Biochemist: The target is a transposase IS200-like domain-containing protein from Nonlabens: MSRNFHQLHLHLVFVTKHRDHLINDQLEKSLYQHLWVKAHELELFPIAINGTKDHLHLLIGIPSTLSVASIVKNLKGSSSRFANDFMGNQDLFQWSRGYEAFTVSKKDIPMIKSYIRNQNDHHKKGSVKSDLEF

The starting minibinder is: SLPLHLKVRTDKDHEDLVGDLITHGVAAFERAKARGDLTPREIRQRVVDAIREQIVKHRGSDDGATIEASLDGDTIEIDVVLR

Folding the sequences together gives this model.
């Protein structure tokens, strides 16, 4: 068949069940690293990941020969299992059913990457240098 | 340069369909663009038609689906909600 592969770039948003604050500070980095590694294992091209306590954003390149539906099911399923193992209880972490997917043109990748990186950093830097840290 | 902003979302158990709509919508967009003779409005309509076809194929009808499509300058915007 045609060898003219091009990558689909997707901005994905996964939301925790009931928007519960399940992505706490202790889980956050490990969850992001798990998803990053998993994306590479699925032969994807992860570009950016960030989020808050109740959702995350993931920007990835997907080869056009791969099933988007299968990839997302794998990412959500494996990350849910990872988070529950990390928390020590299989019922504590659940993604909401469903998700949002946005196509991203190649020229917009730098802008969306920056948006994703700044969403959490802007929230943390702009609103709270907590007195509780000192 | 004719960007496609295709957004597909659900809060229901339609996750496979969301992925399939992205795949088929992008494929329709790329095929229509590759013709070189279609206006942005014509390309948008082909993408909308491909999306509706996939919804009907999977669900028997497009009931419970909202497809909103517009042009924002040179950007094709399509927002699909599966209820």
């Amino acid at each position: 068949m045609s060898r003219n592969f091009h990558q689909l770039h997707l901005h994905l948003v996964f939301v925790t069940k009931h928007r519960d604050h399940l992505i706490n500070d202790q889980l956050e980095k490990s969850l992001y690293q798990h998803l990053w590694v998993k994306a590479h294992e699925l032969e994807l091209f992860p570009i950016a990941i960030n989020g808050t306590k109740d959702h995350l954003h993931l920007l990835i390149g997907i080869p056009s020969t791969l099933s988007v539906a299968s990839i997302v099911k794998n990412l959500k399923g494996s990350s849910s299992r990872f988070a529950n193992d990390f928390m020590g209880n299989q019922d504590l972490f659940q993604w909401s059913r469903g998700y949002e997917a946005f196509t991203v043109s190649k020229k917009d990748i730098p802008m969306i990457k920056s948006y994703i990186r700044n969403q959490n950093d802007h929230h943390k830097k702009g609103s709270v240098k907590s007195d509780l840290e000192f | 340069s004719l960007p496609l902003h295709l957004k597909v979302r659900t809060d229901k158990d339609h996750e496979d369909l969301v992925g399939d709509l992205i795949t088929h919508g992008v494929a329709a967009f790329e095929r229509a663009k590759a013709r070189g003779d279609l206006t942005p409005r014509e390309i948008r309509q082909r993408v909308v038609d491909a999306i509706r076809e996939q919804i009907v194929k999977h669900r028997g009808s497009d009931d419970g689906a909202t497809i909103e499509a517009s042009l924002d300058g040179d950007t094709i915007e399509i927002d699909v909600v599966l209820r």

Structural biologist: All structures and outcomes here are computed predictions rather than measurements, so real binding may differ.

Biochemist: What does L6Q do to the binder?

Structural biologist: It is predicted to be severely damaging. L6, on the first strand, rests against target T103 and pairs with its backbone. With glutamine, the binder cannot be placed reliably. Either residue can make backbone bonds, so the polar side chain is the likely problem.

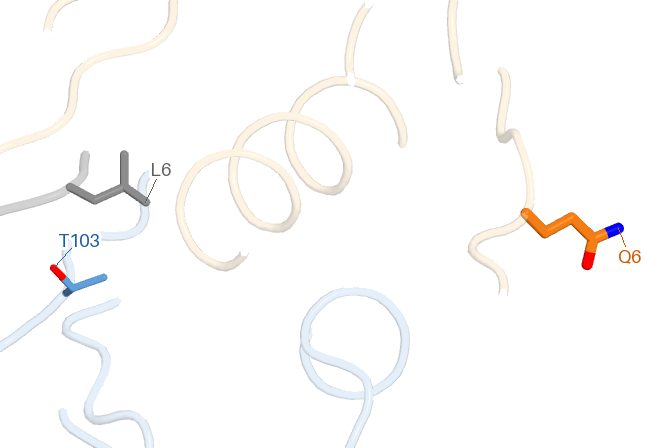
L6Q overlaid on the earlier pose near target T103, with the old side chain gray, the new one orange and target residues blue. Dashes in these pictures mark polar contacts in a single prediction; some don't hold up in repeat predictions, and the text doesn't count them.

Biochemist: What about K7R with T23E?

Structural biologist: Predicted affinity is higher, and this mutant becomes the incumbent. R7 lies against target F102, as lysine does. On the first helix, T23 only grazes target V68, whereas E23 packs against it and hydrogen-bonds to its backbone. Binder V26 loses contact with target L8. The longer reach of E23 may explain the gain, but neither substitution is tested alone.

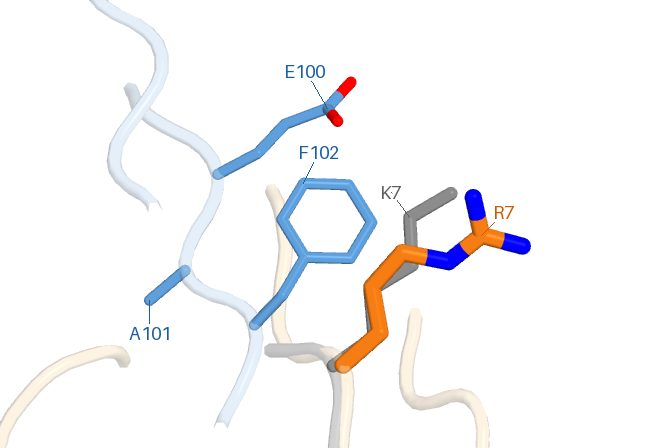
K7R beside target E100, A101 and F102.

Biochemist: And V8W with A27W?

Structural biologist: They are predicted to diminish binding sharply, so both are dropped. Strand residue V8 pairs with the backbone of target A101, while helix residue A27 brushes target M1. No dependable pose emerges with the tryptophans. Either large ring might crowd the interface or the binder's own fold.

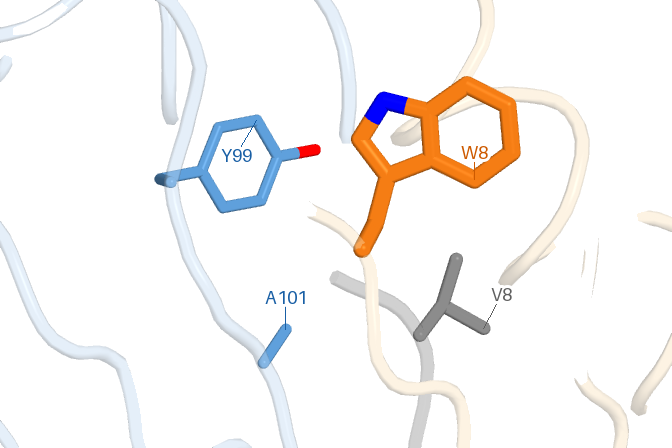
V8W beside target Y99 and A101.

Biochemist: How does L6V fare?

Structural biologist: Predicted affinity is much lower, so leucine stays. Valine keeps the backbone bonds to target T103 and packs against it. Elsewhere, binder I22 loses target L10, although other contacts appear. Together with L6Q, this suggests that leucine's shape matters as well as its hydrophobicity.

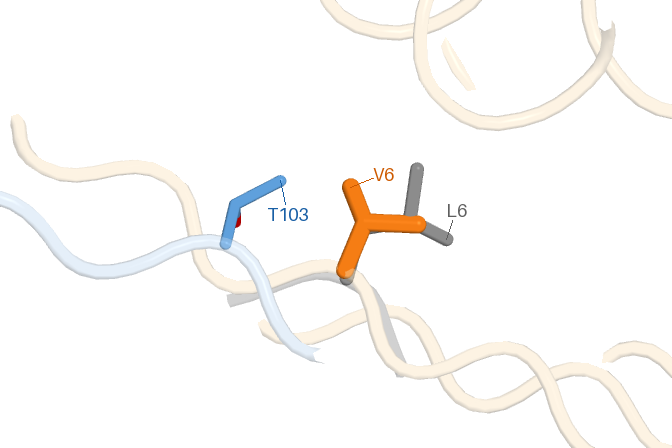
L6V next to target T103.

Biochemist: What happens with H5N and D11S?

Structural biologist: The pair is predicted to be damaging and is not kept. Strand residue H5 skims target T103 and D108, and asparagine skims only T103. In the binder's loop, S11 contacts target F134, replacing aspartate's faint contacts with target S96 and G98. These changes don't explain the decline.

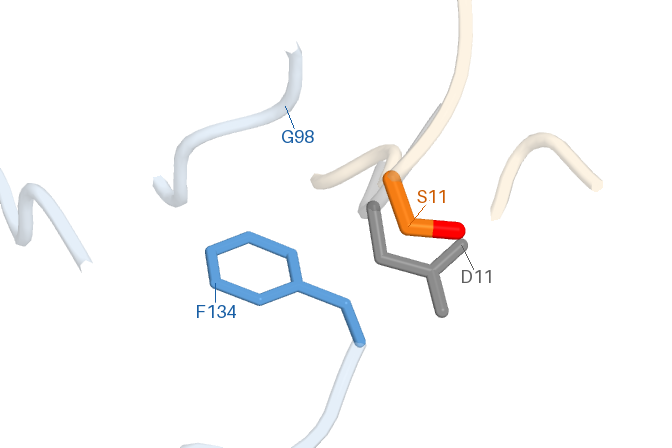
D11S with target G98 and F134.

Biochemist: And A50T with E53A?

Structural biologist: They are predicted to be advantageous, and both join the incumbent. They sit on the second helix, with no lasting target contact before or after. Binder D16 regains a salt bridge to target K73 seen in the starting design, so the effect may be indirect.

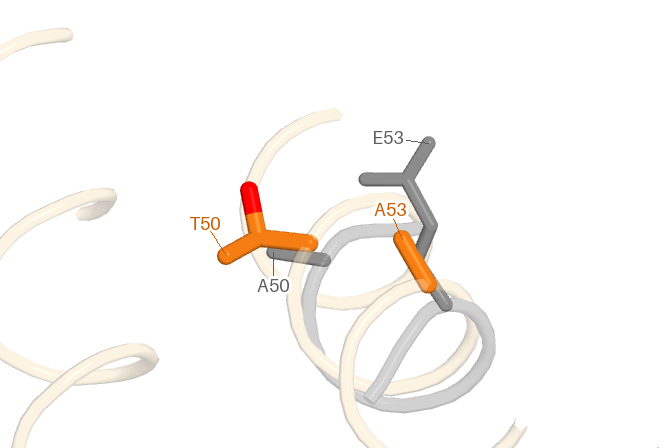
A50T and E53A, with no target residue near enough to draw.

Biochemist: What about L6Y with E15W?

Structural biologist: Predicted affinity is far lower, and the incumbent stands. L6 contacts target T103, while E15, on the first helix, forms a salt bridge with target K76 and hydrogen-bonds to target G98 and Y99. The mutant has no reliable placement. Added bulk or lost charge could be responsible.

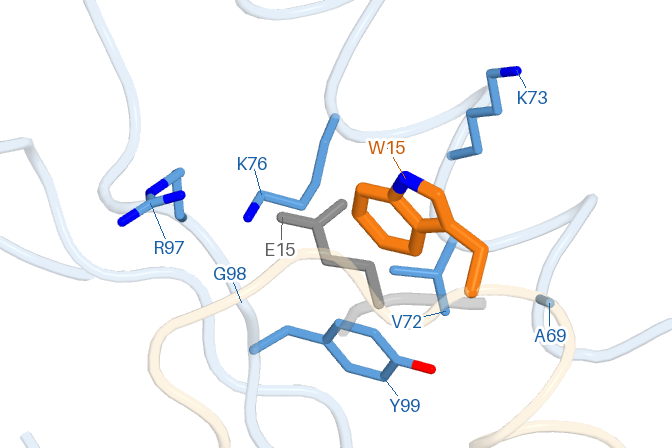
E15W among target residues including K73, K76, G98 and Y99.

Biochemist: What does P3N do?

Structural biologist: It is predicted to boost binding greatly and is carried forward. P3, early in the first strand, hardly reaches target K107, whereas N3 hydrogen-bonds to the backbone of target T103. The strand slides by two residues, so binder L4 replaces L6 as the backbone partner of T103. Binder S1 and H5 gain hydrogen bonds to target S105 and E100, respectively, while R7 leaves target F102. Proline restricts the backbone and lacks an amide hydrogen, so replacing it plausibly permits this new register.

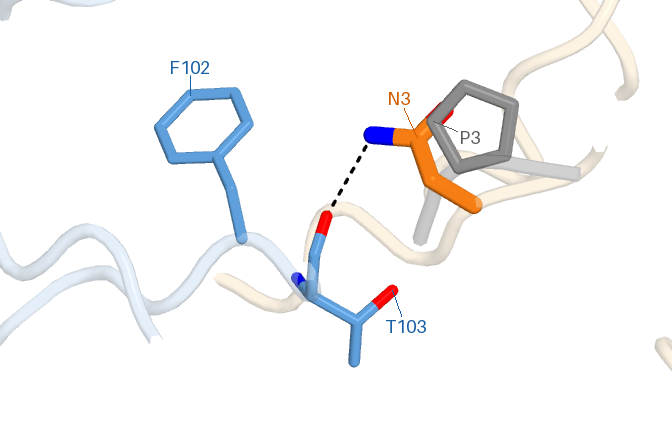
P3N near target F102 and T103, with the old binder overlaid on the new pose.

Biochemist: And D16Q?

Structural biologist: It is predicted to be tolerated, with no clear gain, so aspartate stays. Glutamine gives up the first helix's salt bridge to target K73 and finds no steady partner. That bridge apparently contributes little, perhaps because water competes for the charges.

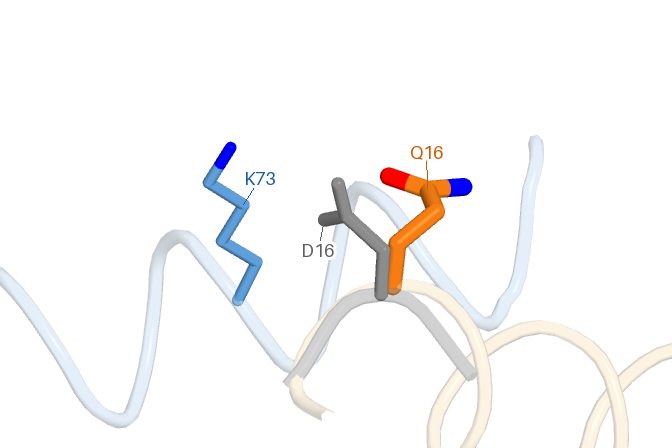
D16Q near target K73.

Biochemist: How does F29Q compare?

Structural biologist: Predicted affinity is much lower, and the mutant is discarded. F29, on the first helix, rests on target T103, while glutamine makes no stable contact. The strand returns to its earlier register, losing the new bonds from binder S1, N3 and L4. The aromatic ring may help hold the newer arrangement in place.

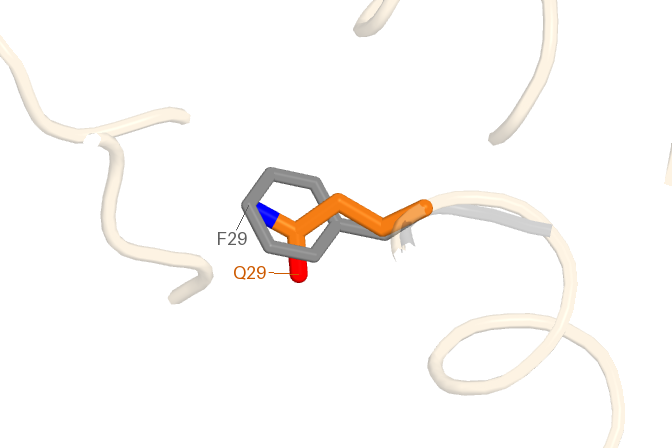
F29Q, with the old binder overlaid on the new pose and no target residue near enough to draw.

Biochemist: What about L4M with H5I?

Structural biologist: They are predicted to be very damaging, so neither is kept. M4 retains one hydrogen bond to target T103 but loses the backbone pairing. H5 bonds to target E100 and lies against target F102, whereas I5 merely brushes T103. The earlier register returns. Isoleucine's side chain cannot hydrogen-bond, which may matter, though methionine could also contribute.

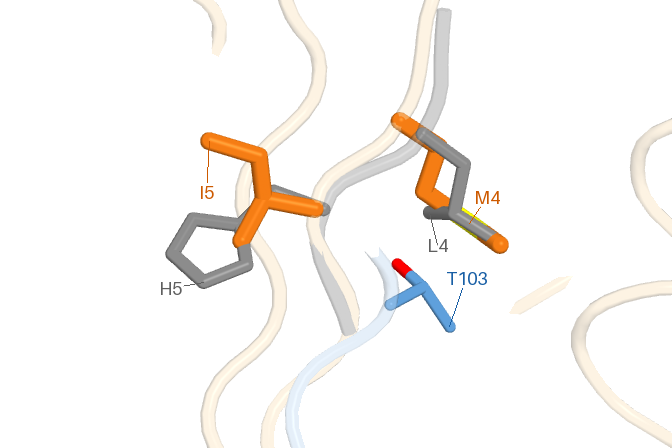
L4M and H5I near target T103, with the old binder superimposed on the new pose.

Biochemist: And K12W with V26W?

Structural biologist: This mutant is predicted to diminish binding greatly and is set aside. Loop residue K12 has a backbone hydrogen bond with target R97, which W12 lacks. Helix residue V26 nestles against target L8, L10 and T103, while W26 loses L10. The strand slips back too. Tryptophan may be too large for that hydrophobic patch, but the two effects cannot be separated.

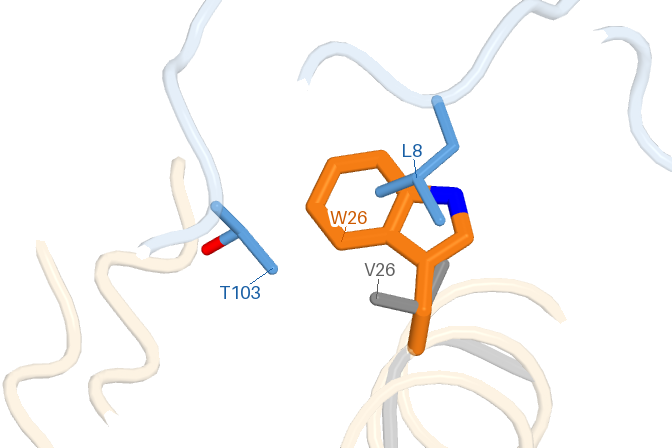
V26W by target L8 and T103, with the old binder overlaid on the new pose.

Biochemist: What does R9K do?

Structural biologist: Predicted affinity is about the same, and the incumbent remains. At this strand position, arginine grazes target G98 and lysine grazes target R97. Binder E15 trades contact with target K73 for a salt bridge to target K76, with no evident net benefit.

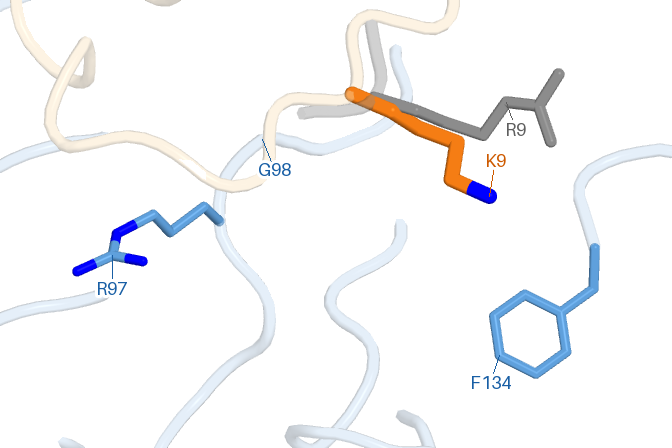
R9K with target R97, G98 and F134.

Biochemist: How about R7K with D16A?

Structural biologist: The pair is predicted to be tolerated, but is not adopted. K7 lies against target E100 as arginine does, preserving a long, positive side chain beside an acidic one. A16 loses the bridge to target K73, again suggesting that it is dispensable.

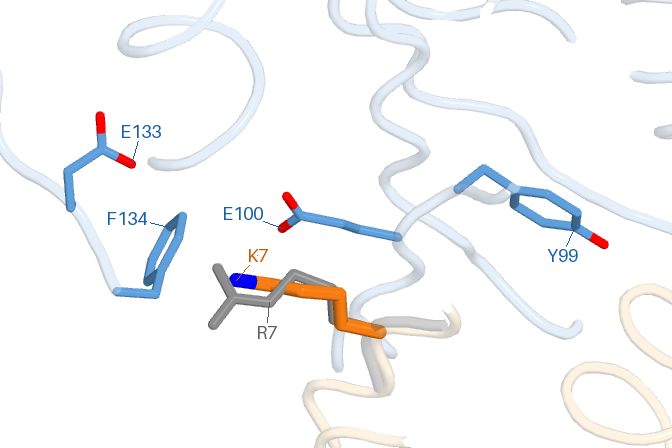
R7K among target Y99, E100, E133 and F134.

Biochemist: And R9I?

Structural biologist: Predicted binding is essentially unchanged, so arginine stays. Its faint contact with target G98 disappears, and isoleucine makes no steady replacement. Positive charge seems unnecessary here.

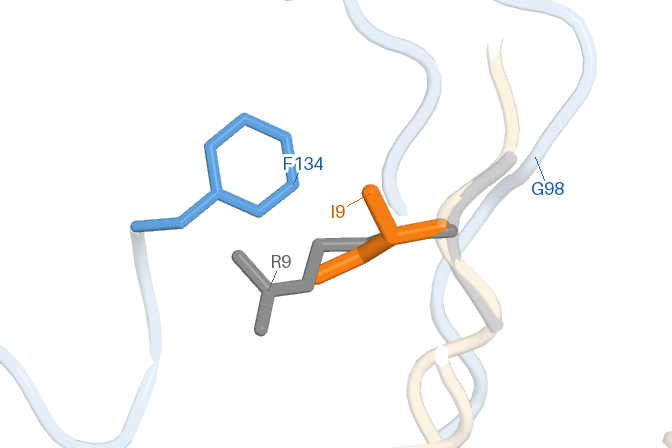
R9I near target G98 and F134.

Biochemist: What happens with R9L and E15D?

Structural biologist: They are predicted to be neutral together and are not carried forward. L9 loses the marginal contact with target G98. Binder E15 rests against target K73, whereas the shorter D15 forms a salt bridge with target R97. One contact may compensate for the other.

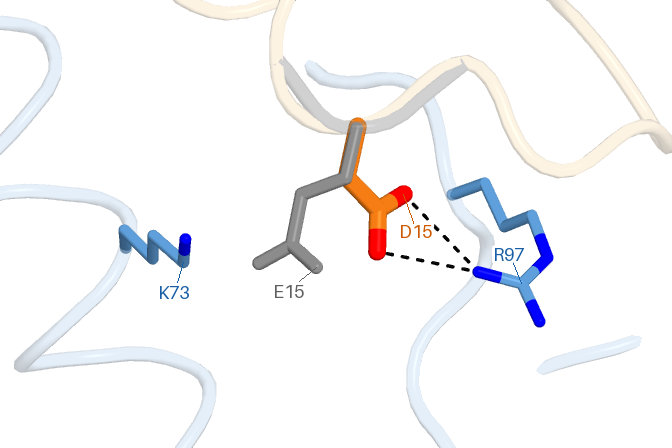
E15D with target K73 and R97.

Biochemist: And H5Y with K12S?

Structural biologist: Predicted affinity is lower, so the incumbent holds. Y5 keeps histidine's packing against target F102 but loses its bond to target E100. S12 loses the backbone bond with target R97, and the strand reverts to its earlier register. Either missing bond could contribute.

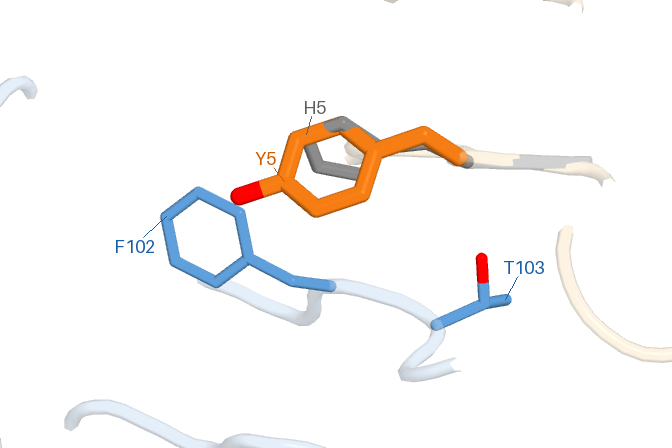
H5Y near target F102 and T103, with the old binder superimposed on the new pose.

Biochemist: Which design comes out best overall?

Structural biologist: The one carrying P3N, K7R, T23E, A50T and E53A. Its predicted affinity is far higher than the starting design's, and its interface is modelled with confidence.

Its sequence is: SLNLHLRVRTDKDHEDLVGDLIEHGVAAFERAKARGDLTPREIRQRVVDTIRAQIVKHRGSDDGATIEASLDGDTIEIDVVLR

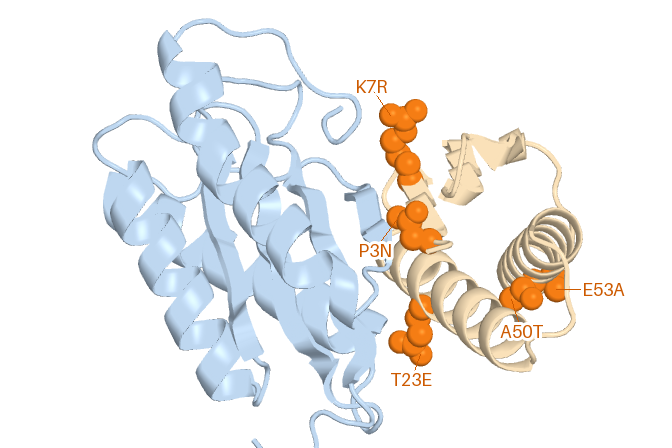
The final complex, with the target pale blue, the binder pale orange and side chains that differ from the start as orange spheres.

Biochemist: What does this target want from a binder?

Structural biologist: The predictions favor a paired strand supported by a helix. Binder L4, L6 and V8 pair with the backbones of target T103, A101 and Y99, respectively. Asparagine rather than proline at binder position 3 favors this register, in which S1 bonds to target S105 and H5 offers a polar ring to target E100 and F102.

On the helix, they favor hydrophobic side chains: I22 against target Y99 and A101, compact V26 against target L8 and L10, and aromatic F29 against target T103. Binder E23 adds hydrogen bonds to target S67 and the backbones of V68 and A69. Binder positions 9 and 16 are permissive.

The predictions argue against shortening L6 or putting glutamine at binder positions 6 or 29. Every mutant that adds tryptophan or replaces H5 also does worse, though always with two substitutions at once. Above all, they favor keeping the backbone of binder L4 paired with target T103.